A tryptophan on a helix of YvdQ, an uncharacterized protein from Bacillus subtilis, marks the site studied here. A phenylalanine, a valine and a tyrosine lie close by, with loops bordering them. The binder is a 74-residue minibinder that meets this surface mainly through its strands and loops.

Target sequence: MGILSGNPQDEPMHYGEVFGLWSYVMAGNKMVGNYQMLLNHVGDDDLKKLLRESIEKCQDEIKQVSTILKENGVALPPASPEPPTADLNDIPPGARFLDPDVAASAAAENAAGLVTCSKMMGQSIREDIAMMFGQFHMSKAATGAKYLRLLKNKGWLIPPPLHLQKHHEA

Starting binder sequence: SLSPGDRFVASFERGDMVFMIFMRPNGELLVLEFEADRPEDEQVLSYEEAMEEGLLVLDGEELARVEAKVEKLQ

Structure prediction before any mutation:
Amino acid sequence: MGILSGNPQDEPMHYGEVFGLWSYVMAGNKMVGNYQMLLNHVGDDDLKKLLRESIEKCQDEIKQVSTILKENGVALPPASPEPPTADLNDIPPGARFLDPDVAASAAAENAAGLVTCSKMMGQSIREDIAMMFGQFHMSKAATGAKYLRLLKNKGWLIPPPLHLQKHHEA
Amino acid sequence: SLSPGDRFVASFERGDMVFMIFMRPNGELLVLEFEADRPEDEQVLSYEEAMEEGLLVLDGEELARVEAKVEKLQ
């Protein structure tokens, strides 16, 4: 169910749609590569699982957006080769990214993706493009909730300051 | 600068550069030009300037594609 099944738009894209889709694929390709590299650094199995899910979702989104670009005669952004895998135990301790920092970085990237999806929804005139980013936005919201829960469960979340209310100490 | 009224005509790659051609409602053609690895540094030129200065060189087939799309949009 949705706009793609019953009401495709055949109108030309405007500049914001073309450049926005192109940029989304470019950023998505970079994000997939970054997540694949970060997987080599991760020790926590729950974080590994969530990163792999994030990679799969990004790749699916890239495929969908790339299809629209190709159908409209727009050459795709370049994609980097998949980075090599490495054994965690072969990374020198001083060079290794730590699990809490990786999780925070992935959560931040996911949050930035929410903003991008919202911008694309708001600026798109083609209803199929707007609805597609609506679906991406919902998926990123769900993923964000998973990263937040992971950060809380692992004790990796830095809580915000508590200073907006009067505070009494007994 | 570009706006939602500017409709996509065609896209071309030349080395590390990307050129996207748009048509204004009045029929004027504009080119969005950027390096693929730095799209945030994009610039907008007129199509005439890009062609006259040799920044974008189209062969006969490419030019025919642009002209056909412009005709379809009008």
């Amino acid at each position: 169910m949705g706009i793609l099944s019953g009401n495709p738009q055949d109108e030309p894209m405007h500049y914001g749609e073309v450049f926005g889709l192109w940029s989304y694929v470019m950023a998505g390709n970079k994000m997939v590569g970054n997540y694949q590299m970060l997987l080599n650094h991760v020790g926590d199995d729950d974080l590994k699982k969530l990163l792999r899910e994030s990679i799969e979702k990004c790749q699916d989104e890239i495929k969908q957006v790339s299809t629209i670009l190709k159908e409209n005669g727009v050459a795709l952004p370049p994609a980097s080769p998949e980075p090599p895998t490495a054994d965690l135990n072969d990374i020198p301790p001083g060079a290794r990214f730590l699990d809490p920092d990786v999780a925070a970085s992935a959560a931040a990237e996911n949050a930035a993706g929410l903003v991008t999806c919202s911008k694309m929804m708001g600026q798109s005139i083609r209803e199929d493009i707007a609805m597609m980013f609506g679906q991406f936005h919902m998926s990123k919201a769900a993923t964000g909730a998973k990263y937040l829960r992971l950060l809380k469960n692992k004790g990796w979340l830095i809580p915000p300051p508590l200073h907006l209310q009067k505070h009494h100490e007994a | 600068s570009l706006s939602p009224g500017d409709r996509f005509v065609a896209s071309f790659e030349r080395g590390d550069m990307v050129f996207m051609i748009f048509m204004r409602p009045n029929g004027e053609l504009l080119v969005l030009e950027f390096e693929a690895d730095r799209p945030e540094d994009e610039q907008v030129l007129s199509y005439e300037e890009a062609m006259e200065e040799g920044l974008l060189v189209l062969d006969g087939e490419e030019l025919a594609r642009v002209e056909a799309k412009v005709e379809k949009l009008q």

All structures and binding effects come from computation, and none is measured. In the starting complex, binder V18, M20, F22, L32 and F34 cover the helical patch formed by target Y15, V18, F19 and W22. Binder D6 and F8 form backbone hydrogen bonds with target Y15 and M13, respectively. Every change is made on the binder, and each design is built on and compared with the reference, the best design up to that point.

With S3->Y and F8->Y, the binder is predicted to bind far less tightly. In the reference, loop residue S3 only grazes target Y15, while F8 on the first strand rests against target V18 and V74. The new design cannot be placed reliably on the target. An added hydroxyl may be unwelcome between those valines, although the two changes are not tested separately.

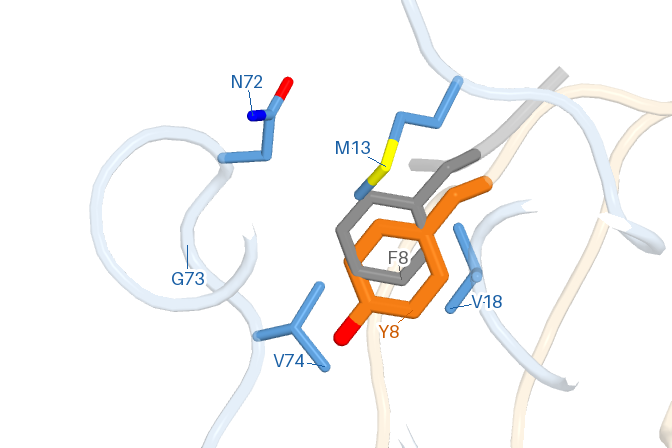
F8->Y is shown with target M13, V18 and V74, with the old side chain in gray, the new one in orange and target residues in blue. Here and below, any dashes link polar atoms that lie close in one sampled model; only those that persist from model to model count as bonds in the text.

The next design carries E13->Q and E42->Y, and its predicted affinity roughly matches the reference. On the first strand, E13 lies against target A75, whereas Q13 merely brushes target P78. In a loop, Y42 settles against target F19, which the glutamate hardly reaches. Losses elsewhere may offset that gain, as binder S11, A36 and P39 part from target V74, P78 and W22, respectively. The starting design remains the reference.

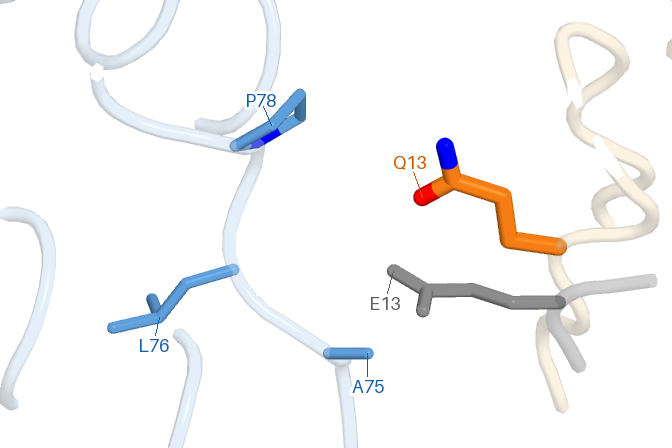
E13->Q is shown with target A75, L76 and P78.

Assessed with P4->M and K72->E, the binder far outperforms the reference in the prediction. Loop residue P4 contacts target H14, and methionine keeps that contact while extending to target Q123. Position 72, on the second helix, makes no lasting contact as either lysine or glutamate. The longer, flexible side chain at position 4 is thus the likelier cause, though an indirect effect of the charge reversal is possible. This design becomes the reference.

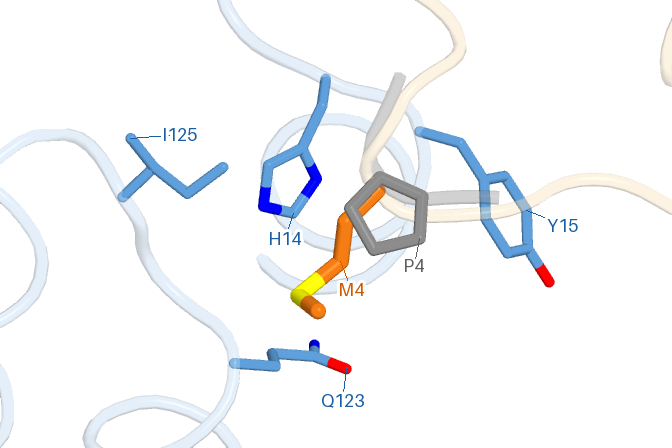
P4->M is shown with target H14, Y15, Q123 and I125.

Carrying M4->Y and E42->I, the binder is expected to be much weaker than the reference. Y4 retains the contacts with target H14 and Q123 and adds a hydrogen bond to the latter. I42 meets target F19, where E42 only skims target Y15, but binder L32 loses its hold on F19. Binder F8 also reaches target G73, and binder S11 hydrogen-bonds to the backbone of target A75. These mostly added contacts do not explain so large a decline.

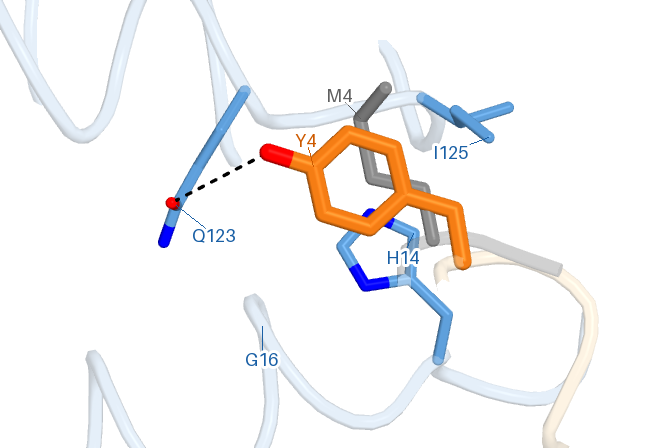
M4->Y is shown with target H14, G16, Q123 and I125.

The F22->K and F34->L changes severely compromise computed affinity. In the reference, F22 on the second strand sits against target Y15 and V18, and F34 on the third against target F19 and W22. No dependable binding geometry emerges after the changes. Placing a charge on this nonpolar patch is plausibly costly, and the smaller leucine may add to the loss.

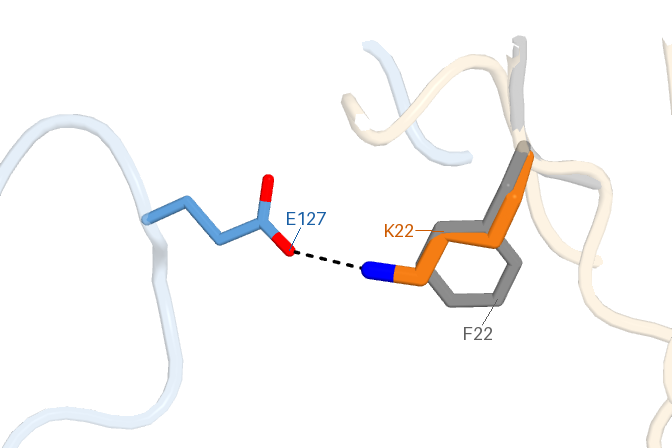
F22->K is shown near target E127, with the old binder laid onto the new pose.

With D6->A, R7->M and P39->V, the modelled binder holds the target far less tightly. A6 preserves the backbone hydrogen bond to target Y15, and M7 on the first strand adds target H14 to the existing contact with P12. Binder M4, however, leaves target H14 and Q123 for G16. Loop residue V39 keeps target F19 but loses W22, and binder E13 separates from target A75. These losses may outweigh the gains, which include a salt bridge between binder D37 and target K30.

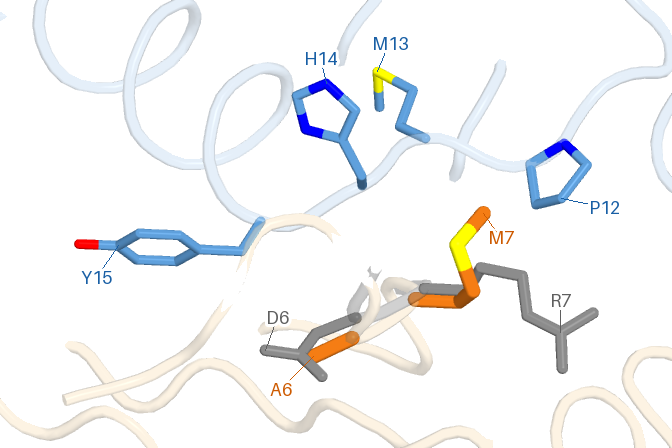
R7->M and D6->A are shown with target P12, M13, H14 and Y15.

Another design combines M4->H, D6->I and F8->V, and predicted affinity worsens sharply. The original residues engage target M13, H14 and Y15, with binder M4 also reaching target Q123 and binder F8 reaching target V18 and V74. The new complex is too uncertain for its contacts to be read. Valine may be too short to replace the phenylalanine ring, but any of the changes could contribute.

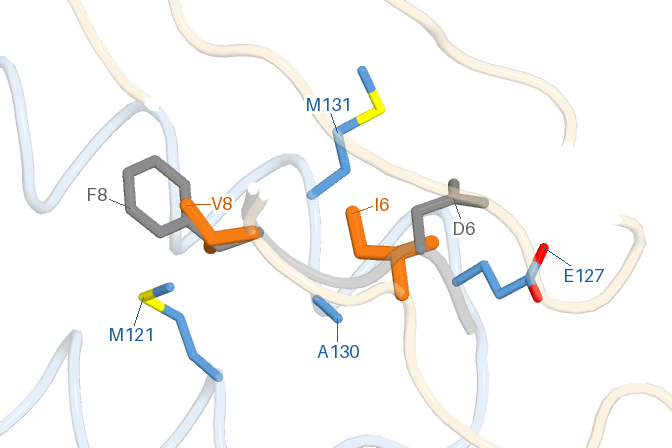
D6->I and F8->V are shown near target M121, E127, A130 and M131, with the old binder laid onto the new pose.

In the variant with S3->L, L32->W and L73->I, computed affinity falls far below the reference. Beforehand, S3 scarcely meets target Y15, L32 on the third strand lies against target Y15 and F19, and L73 on the second helix contacts target P12. Afterwards the binder has no well-defined position. Tryptophan may be too bulky beside the two target rings, though its effect is not isolated.

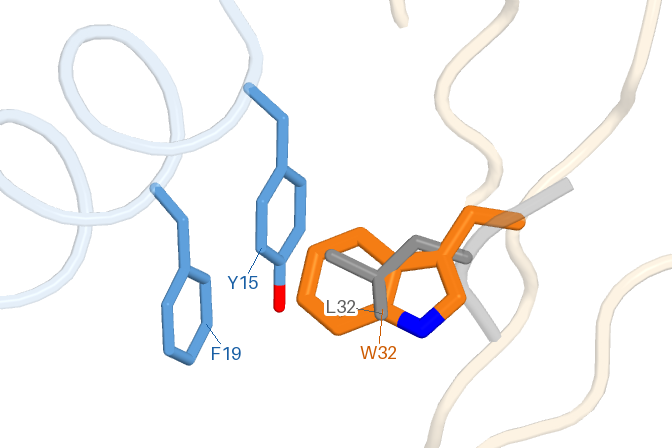
L32->W is shown with target Y15 and F19.

Assessed with D6->F and F8->I, the binder is predicted to underperform the reference by a wide margin. Both positions normally pair with the target backbone, at Y15 and M13, and the design yields no trustworthy arrangement in which to check those bonds. Tyrosine, valine and isoleucine at position 8 all accompany this result, always alongside other changes. The pattern suggests that the space by target V18 and V74 suits a flat, wholly nonpolar ring.

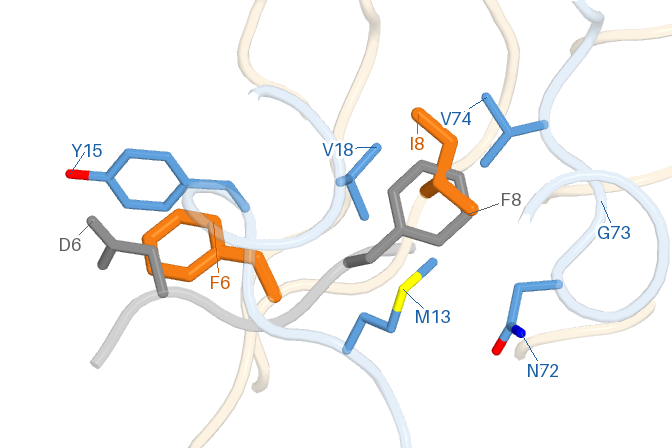
F8->I and D6->F are shown with target M13, Y15, V18 and V74.

Carrying R7->N and F34->E, the design is computed to be a much weaker binder. R7 in the reference leans on target P12, and F34 on target F19 and W22, but their replacements cannot be located with confidence. A carboxylate is costly to bury against aromatic rings, which makes E34 a likely cause. The short, polar asparagine may also offer less to the target proline.

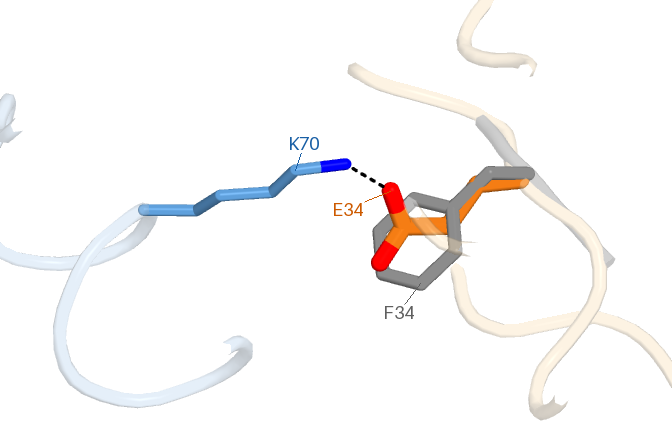
F34->E is shown near target K70, with the old binder laid onto the new pose.

The V18->L, F22->L and A36->F changes greatly reduce predicted affinity. In the reference, binder V18 on the second strand and A36 in a loop both touch target W22, A36 also meets target P78, and F22 covers target Y15 and V18. The altered binder finds no convincing fit. Larger side chains may crowd the target tryptophan, while leucine at position 22 may leave a gap.

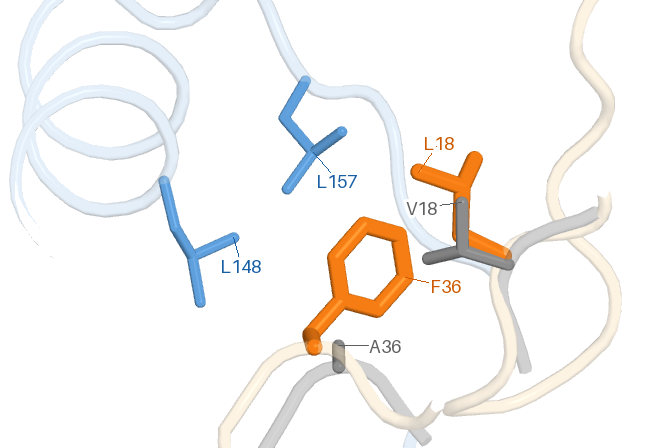
A36->F and V18->L are shown near target L148 and L157, with the old binder laid onto the new pose.

With F34->V, P39->W and E42->V, the binder appears in the model to bind less tightly. V34 still contacts target F19 and W22. W39 keeps target W22 but trades F19 for S23, M26 and A27, and V42 moves from the fringe of target Y15 onto F19. Binder F8, S11 and L73 gain contacts, while binder R7, M20 and A36 lose target P12, V18 and W22, respectively. Wider reach along the helix apparently fails to repay looser packing at the centre.

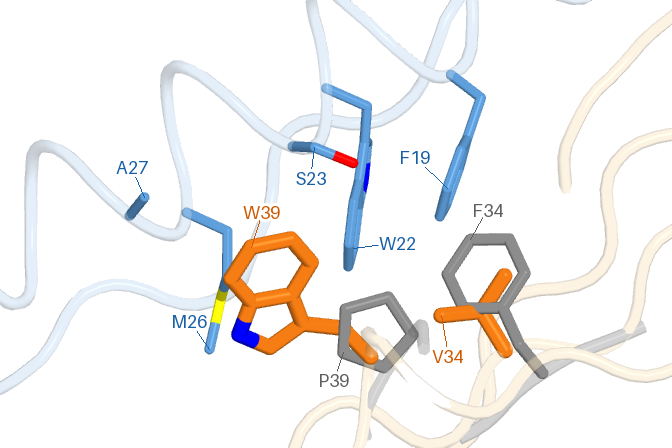
P39->W and F34->V are shown with target F19, W22, S23, M26 and A27.

A further design introduces L2->F, M4->Y and E13->S, and predicted affinity worsens. Loop residue F2 contacts target Y15 as leucine does, Y4 adds target I125 to H14 and Q123, and the shorter S13 nearly loses target A75. Binder F8 gains target G73, and binder S11 bonds to the A75 backbone. The contacts give no clear cause, but both designs containing Y4 fall behind, suggesting that methionine fits better than a rigid phenol ring.

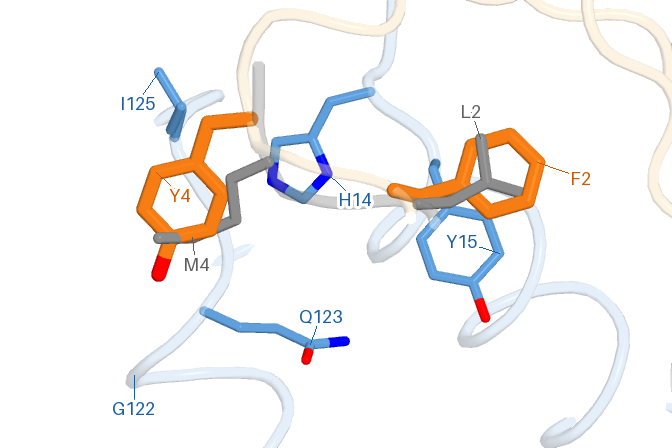
M4->Y and L2->F are shown with target H14, Y15, Q123 and I125.

In the variant with D6->S, D37->E and L63->R, computed affinity rises slightly above the reference. S6 keeps the hydrogen bond to target Y15, which needs only backbone atoms. Loop residue E37 remains at the margin of target M26 and K30 and now also brushes P78. Position 63 on the second helix makes no persistent contact before or after. Such similar contacts leave the small gain unexplained. All three changes pass into the new reference.

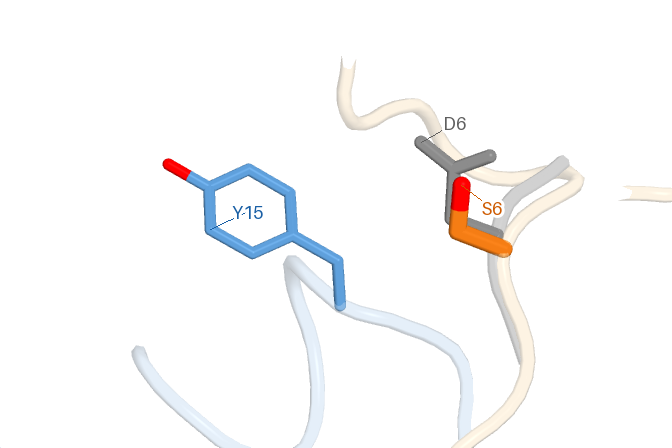
D6->S is shown with target Y15.

Assessed with M20->F and E40->F, the binder falls far short of the reference in predicted affinity. On the second strand, M20 touches target V18 and W22, and F20 extends this to F19 and V74. Loop position 40, previously without a stable contact, also comes against target F19. Binder M4 gains target G16, and binder S11 bonds to the backbone of target A75. The gains do not account for the decline; crowding around target F19 or the loss of a surface charge might.

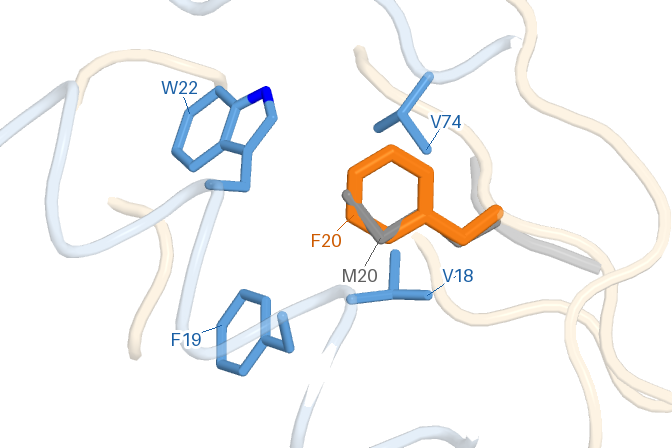
M20->F is shown with target V18, F19, W22 and V74.

Carrying R7->L and M20->F, the binder is predicted to be slightly stronger than the reference. L7 retains the arginine's contact with target P12 and adds I3 and H14, a largely nonpolar setting that plausibly suits leucine. F20 again spans target V18, F19, W22 and V74, and the gains at binder M4 and S11 recur. Because the preceding design shares F20, the contrast points to a cost from F40, a benefit from L7, or both. The effect of F20 alone is unknown, and both changes are kept.

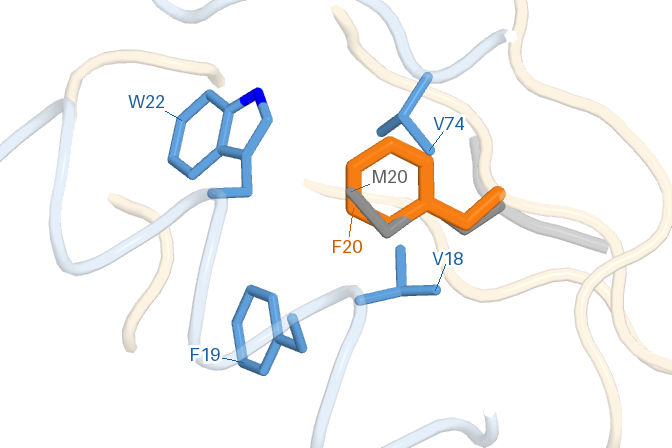
M20->F is shown among target V18, F19, W22 and V74.

This design is the best overall and is predicted to bind far better than the start. It carries P4->M, D6->S, R7->L, M20->F, D37->E, L63->R and K72->E.

Final binder sequence: SLSMGSLFVASFERGDMVFFIFMRPNGELLVLEFEAERPEDEQVLSYEEAMEEGLLVLDGEERARVEAKVEELQ

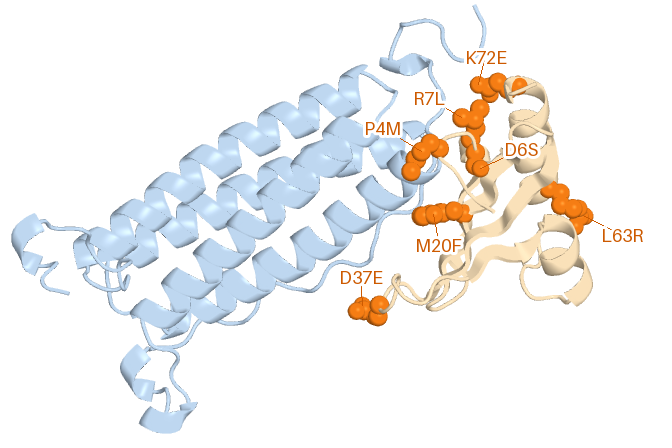
The whole final complex is shown with the target in pale blue, the binder in pale orange and side chains that differ from the start as orange spheres.

For this target, the predictions favor a nonpolar strand face over target Y15, V18, F19, W22 and V74. Phenylalanines at binder positions 8, 20, 22 and 34 supply it, supported by leucine at 32 and the compact A36 and P39 beside the target tryptophan. Binder positions 6 and 8 pair with the target backbone, with a small side chain sufficient at 6. Near target H14, the favored designs have a flexible methionine at position 4, which accompanies the largest gain, and, more tentatively, leucine at 7. Polar contacts lie at the rim of the final model, where binder S11 bonds to the backbone of target A75 and binder E37 forms a salt bridge with target K30.

The predictions disfavor designs that replace binder F8, put a charge at 22 or 34, use tyrosine at 4, or add large rings at 32, 36, 39 or 40, though each of these lessons rests on changes made in combination. Extra contacts alone do not ensure better predicted binding, and the favored designs keep the central aromatic packing intact.